# Editing a minibinder against the transcriptional regulator AlsR

The target is the HTH-type transcriptional regulator AlsR from Lactobacillaceae.

Target sequence: MNIEYLKLFINLSETLSFSQTAKNLHLTQPAVTHAINKLEQELGFKLFNRTKRKVSLTRAGQFLCNNIPSLLLKLDLVIGGARAVEEKDFSSLLIGYTNTYYEIRRFPIVIKEFNKLYPNSRLYLENFDHNILKQHLVSQQCDVIFPMQDSIIDSEDIQFIPLITGQFACITPANNPLAQHKALSIADLQHETIILFNANICPPRQFKLQQRIKKACPDANYLYTDSVSLSHTLVQGGLGIAIMVNLASVKDSSEFKVVPLNYPHQAPYVYGIAFLKNNHNPALKPFINCVKKYFVAEP

Starting minibinder: GLKELIEKLLELVQKYDRLWDNGADDDELQEAYEEVNEKFDEILEKYGNSRPDVKKAMKRYFEMFRGQYHDPVIKQVKKFIKQV

Folding the sequences together gives this model.
Amino acid sequence: MNIEYLKLFINLSETLSFSQTAKNLHLTQPAVTHAINKLEQELGFKLFNRTKRKVSLTRAGQFLCNNIPSLLLKLDLVIGGARAVEEKDFSSLLIGYTNTYYEIRRFPIVIKEFNKLYPNSRLYLENFDHNILKQHLVSQQCDVIFPMQDSIIDSEDIQFIPLITGQFACITPANNPLAQHKALSIADLQHETIILFNANICPPRQFKLQQRIKKACPDANYLYTDSVSLSHTLVQGGLGIAIMVNLASVKDSSEFKVVPLNYPHQAPYVYGIAFLKNNHNPALKPFINCVKKYFVAEP
Amino acid sequence: GLKELIEKLLELVQKYDRLWDNGADDDELQEAYEEVNEKFDEILEKYGNSRPDVKKAMKRYFEMFRGQYHDPVIKQVKKFIKQV
Repeated sequence: MNIEYLKLFINLSETLSFSQTAKNLHLTQPAVTHAINKLEQELGFKLFNRTKRKVSLTRAGQFLCNNIPSLLLKLDLVIGGARAVEEKDFSSLLIGYTNTYYEIRRFPIVIKEFNKLYPNSRLYLENFDHNILKQHLVSQQCDVIFPMQDSIIDSEDIQFIPLITGQFACITPANNPLAQHKALSIADLQHETIILFNANICPPRQFKLQQRIKKACPDANYLYTDSVSLSHTLVQGGLGIAIMVNLASVKDSSEFKVVPLNYPHQAPYVYGIAFLKNNHNPALKPFINCVKKYFVAEP
Repeated sequence: GLKELIEKLLELVQKYDRLWDNGADDDELQEAYEEVNEKFDEILEKYGNSRPDVKKAMKRYFEMFRGQYHDPVIKQVKKFIKQV
């Protein structure tokens, strides 16, 4: 697979003109045609329809066009990380997280402040499903992760520093009658369509709460998602209400209401930063200090 | 003795965990929760002052139980029974 041919494909998918792509990339039109033909031959299917005077994407071409750019960006990030490890004047820190809305709001601030204080260090952030987050720490593919405490509480080789606490809540459209409640019980969900997470992204407490909800609300309808953002999309689209810890969710707005969920013996749900006790990465301690200062403080 | 009390604690935590997973009503779950709390208190009252290792372990397990970390509590209590 030729990376340059994939980049050329992306340009042509935007221009739908071989001559314009040739001009854009400082190539001859025969060179552009050759690159696309070679790519299609290697793939075993066409990416473009080339009838008469019209160039358009095939269905397969559209699928690749929608998906290849993100893969190329990830590849560049990995190569950049490898280059940083090779260069002796930089230390790098590999960070794993799960892309909650709290993280989306706070990591940019932490990154900005860390880069000011430590301009010769690099932060590499990657999100993972919850079920593999700990594995990336244990295998040292990440220097540090941001887990819910329950996922690592029984690991003797991992140090955990609590940062914030959350509670489970129901995420509902702001115009839903449930939004008028100060808090909801599990029984209040009995006749709703309830959006839950698939097991692969559930920390243990989320999974156990979901089991209890399903036992208590047998007449409810259930939808399952693999992401916080998809759950919010389905809620906003009116397909149901979602159950998650409030720190994972958007805040109250004209579109969403985050209503606390009451159930027996609930406790604060602890989120924090975790790393191997024997990690000697010199950027680790400075990063932890920066997180304590800038990640937790929310205006 | 101590071992028998800790074995009973394990039974009570496991009972609560099963009631939770099976969707037991709030009154039944509350009763089981109170039994666990009372057993932690009993062990600490009887052995907490004379056995620092017991005091430390029970306070940790109690905090984990109240934090709803059921499986870790069960695992840790099983391990502690072998040490006693």

All structures and binding outcomes described here are computed predictions, not measurements.

## Helix 1 and the turn into helix 2

The first variant combines D17E and D21N and is predicted to bind more weakly than the starting design, which remains the current lead. Both original aspartates form salt bridges with target K208. E17 keeps its bridge, but neutral N21 only grazes target K208 and K215. The lost charge pair may outweigh new contacts elsewhere, with target D154 and A267, though the effects of the two edits cannot be separated.

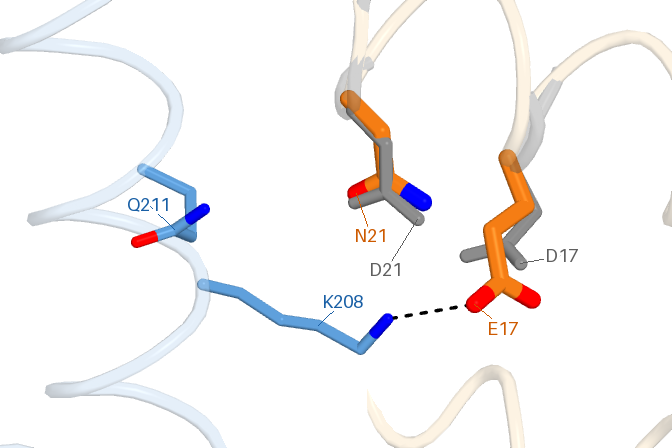
D17E and D21N beside target K208 and Q211, with old side chains in gray, new ones in orange and target residues in blue. These views use one predicted model apiece and draw its polar contacts as dashes; some don't hold up in repeat predictions, and the text doesn't count them.

With D26T, in helix 2, predicted binding is reduced. The aspartate pairs with target R212 and rests against P264, whereas threonine only brushes P264. A negative charge near the arginine may help, and threonine's branched side chain also tends to suit helices poorly.

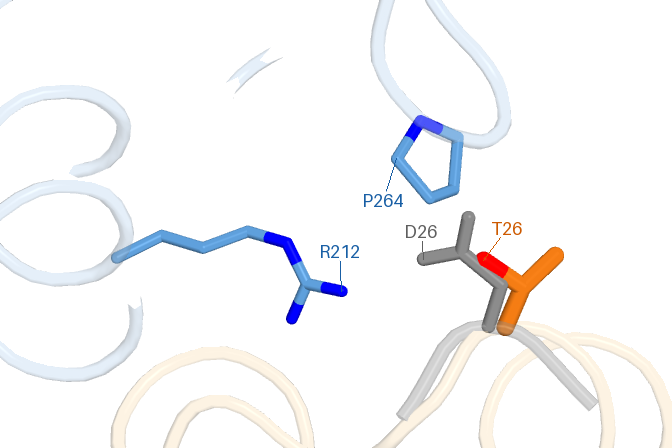
D26T beside target R212 and P264.

W20E, in helix 1, is predicted to weaken binding greatly. The tryptophan lies against target R212 and Y263, hydrogen-bonds to the backbone of K208, and bonds to R212 through its own backbone. With glutamate, the binder has no reliable placement. A charge complementary to the nearby basic residues appears to be no substitute for a broad aromatic ring.

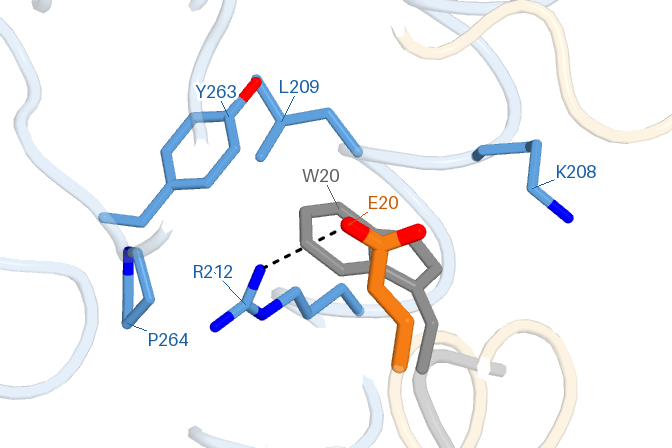
W20E among target K208, L209, R212, Y263 and P264.

Pairing D17A with W20D is predicted to destabilize the complex severely. The edits remove both the binder's ring and the D17 charge that pairs with target K208, and no dependable bound arrangement emerges. Given W20E, losing the ring may be explanation enough.

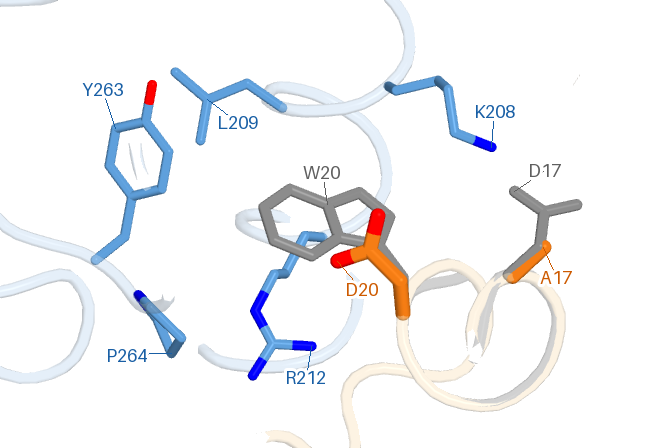
D17A and W20D, laid onto the earlier design's pose, with target K208, L209, R212, Y263 and P264.

G23A, in the loop after helix 1, improves predicted binding and becomes the current lead. Glycine scarcely reaches target R212 and K215, while alanine settles against K215 and A216. Binder W20 also gains contact with target L209, although D26 loses its salt bridge and Y69 its packing against target Q149. The added methyl group plausibly fills a little space and restrains the loop.

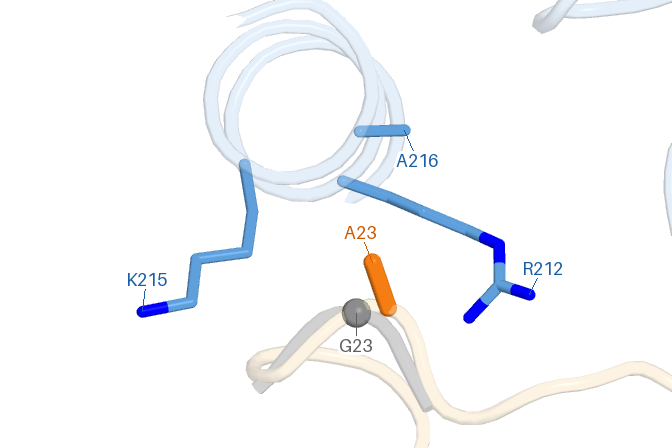
G23A beside target R212, K215 and A216.

The variant carrying N22E and D26V is predicted to bind far more weakly. In the current lead, N22 only skims target K215, and D26 only skims target R212 and P264. The edited binder cannot be placed with confidence, and such marginal contacts do not explain so large an effect.

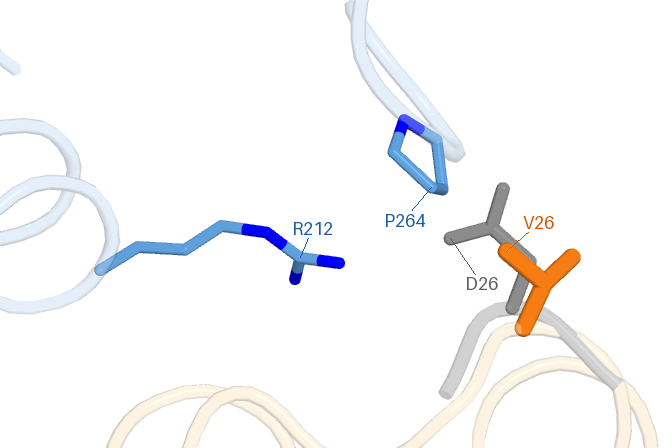
D26V beside target R212 and P264.

## Around target H265 and R205

Together, Q30D in helix 2 and G67A in helix 3 are predicted to strengthen binding, and both join the current lead. Position 30 keeps its hydrogen bond to target H265, and position 67 its backbone hydrogen bond to target R205. Binder Y69 regains its packing against target Q149, while binder Q68 loses a bond to the H265 backbone. Alanine may steady its helix, or aspartate may suit the histidine better, but neither edit can be credited alone.

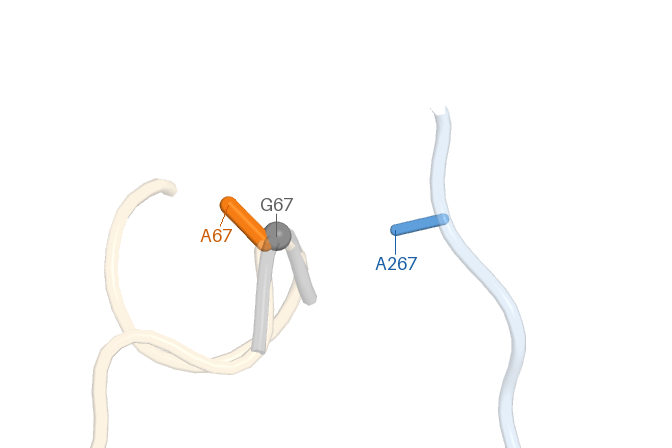
G67A beside target A267.

Predicted binding is essentially unchanged by Y16H with D30H, so the current lead stays. In helix 1, Y16 both hydrogen-bonds to target H265 and leans on it, whereas H16 makes no lasting contact. H30 retains the hydrogen bond to H265 and adds packing there, while binder L29 loses touch with that histidine. Gains and losses around H265 may cancel.

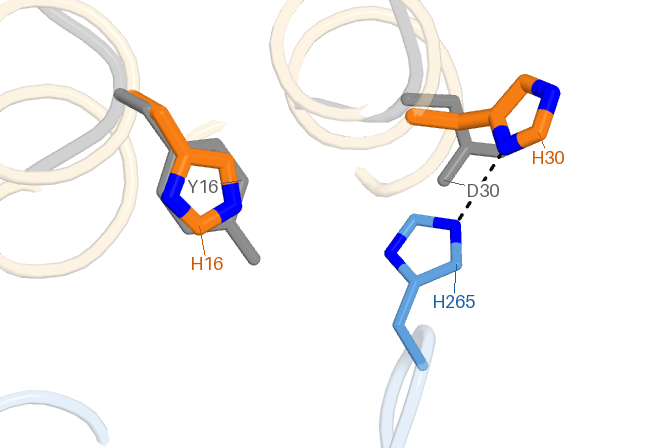
Y16H and D30H around target H265.

Combining D30L with A67Q sharply reduces predicted binding. Leucine's side chain cannot hydrogen-bond and hardly meets target H265, which also loses its contact with binder L29. Q67 preserves the backbone bond to target R205. The missing polar partner for H265 is a plausible cause, although extra bulk at position 67 could contribute.

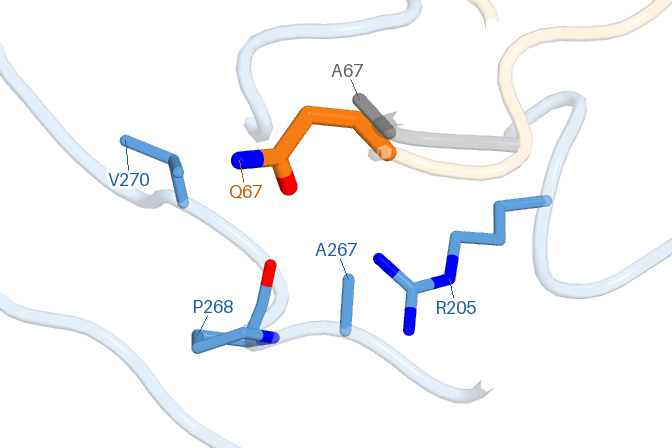
A67Q among target R205, A267, P268 and V270.

L29Y and Y33L, both in helix 2, are together predicted to destabilize the complex greatly. In the current lead, L29 fits against target P264 and H265, and Y33 against H265. Exchanging the two side chains leaves no trustworthy bound structure, suggesting that this target loop needs particular shapes in particular places.

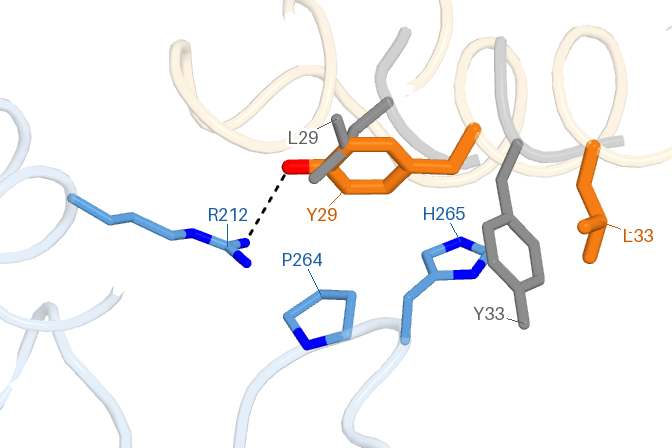
L29Y and Y33L near target R212, P264 and H265.

## Along the target helix bearing K208 and R212

A variant with D21T in helix 1 and P72A in helix 4 is predicted to bind more tightly and becomes the current lead. T21 trades the salt bridge with target K208 for packing against K208 and Q211, while A72 largely gives up proline's contact with target I153.

Neighboring binder residues adjust. W20 moves its hydrogen bond from the backbone of target K208 to that of P264, A23 shifts from target K215 to R212, A24 loses its backbone bond to R212, and Q68 gains packing against target H265. The benefit may come from this reseating, from removing a helical proline, or from both.

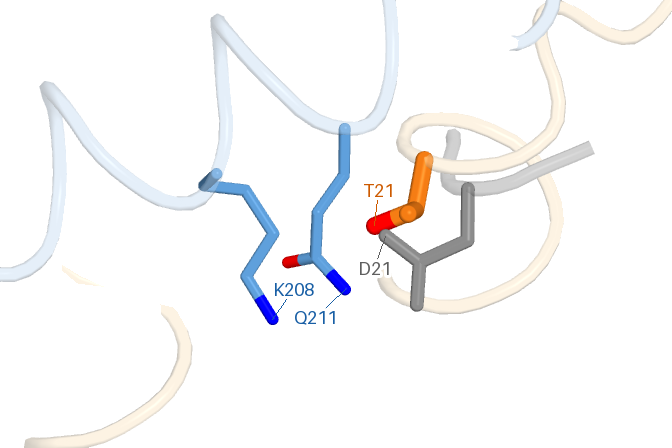
D21T beside target K208 and Q211.

Predicted binding falls steeply with W20L. In the current lead, tryptophan spans target K208, L209, R212 and Y263 and bonds to the P264 backbone. Leucine keeps only the packing and backbone bond with R212, and binder T21, A23 and L29 also lose contacts. Hydrophobic character alone seems insufficient, so the indole ring's breadth and hydrogen-bond donor probably matter.

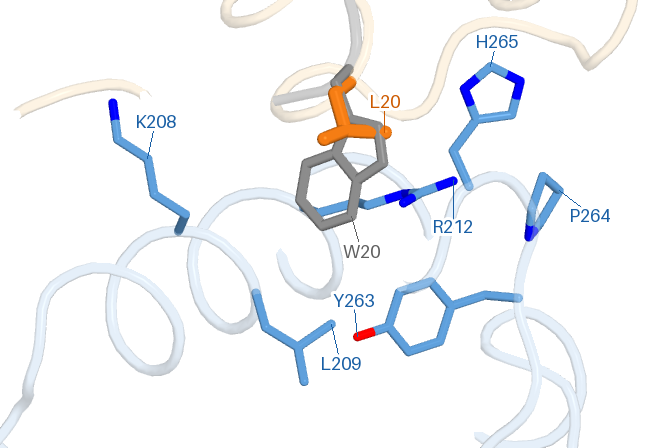
W20L among target K208, L209, R212, Y263, P264 and H265.

D26R with L29Q is predicted to weaken binding substantially. R26 rests on target P264, which aspartate only grazed, and Q29 replaces leucine's packing against target P264 and H265 with a hydrogen bond to R212. Binder T21, A23 and Q68 lose contacts too. Losing the nonpolar fit, or bringing a positive charge near R212, could each be responsible.

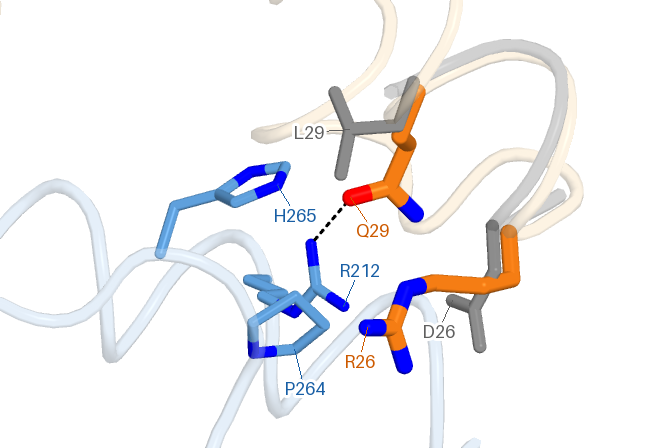
D26R and L29Q near target R212, P264 and H265.

## The flanks near target D154 and K215

In helix 4, K75R with Q76T leaves predicted binding about the same, and neither edit is kept. R75 preserves lysine's salt bridge to target D154 and avoids its close approach to the positive target K134, but no longer packs against D154. T76 still touches D154 but lacks glutamine's hydrogen bond to its backbone.

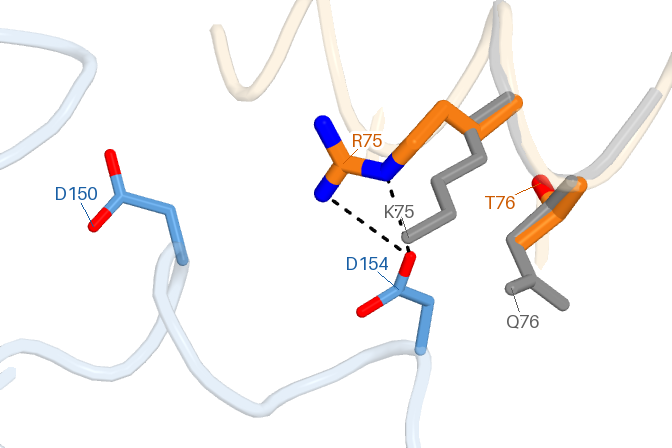
K75R and Q76T beside target D150 and D154.

K75R alone also makes no appreciable difference to predicted binding, and the current lead stands. The salt bridge to target D154 again survives, and relief from K134 repulsion may offset the lost packing. Comparison with the previous variant suggests that Q76T has little effect either.

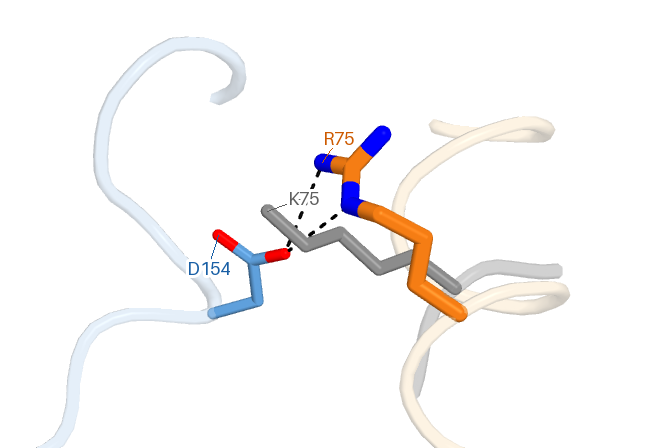
K75R beside target D154.

With the loop edit A23V, the binder is predicted to bind about as tightly as the current lead, which is retained. Alanine contacts target R212, and valine extends to K215 and A216 as well, but binder T21 loses its packing against target K208. The larger side chain appears to redistribute contact without net benefit.

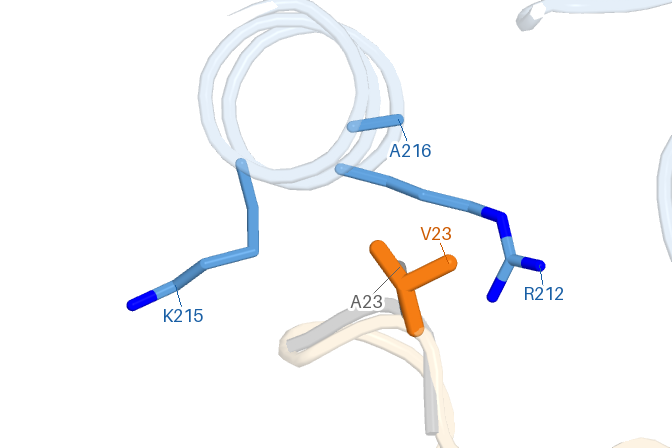
A23V beside target R212, K215 and A216.

## The whole interface

The best design carries D21T, G23A, Q30D, G67A and P72A. It is predicted to bind far more tightly than the starting design, and its interface is modelled with confidence.

Final sequence: GLKELIEKLLELVQKYDRLWTNAADDDELDEAYEEVNEKFDEILEKYGNSRPDVKKAMKRYFEMFRAQYHDAVIKQVKKFIKQV

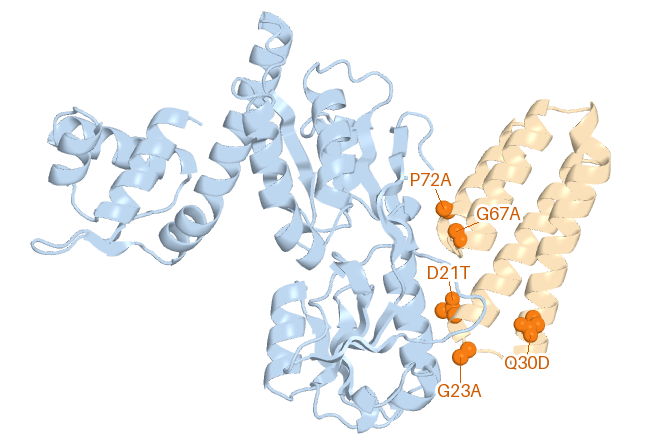
The final complex, with the target in pale blue, the binder in pale orange and side chains that differ from the start as orange spheres.

Most clearly, the predictions favor tryptophan at binder position 20, spread across target K208, L209, R212 and Y263. Around target P264 and H265, they favor binder L29 and Y33, with a hydrogen-bonding side chain at position 30. Position 23 suits a small nonpolar residue, either alanine or valine. T21 with A72, and D30 with A67, are supported only as pairs.

The modelled interface also pairs binder Y16 with target H265, the acidic D17 and D71 with target K208, and lysine or arginine at position 75 with target D154. Binder M64 and Y69 cover target I153, with Y69 also reaching Q149 and R205, though no variant tests either position.

The predictions argue against acidic residues or leucine at position 20, and against replacing D26, despite its slight final contact. On the less direct evidence of paired edits, they also discourage glutamine at position 29, exchanging L29 and Y33, and combining leucine at position 30 with glutamine at position 67.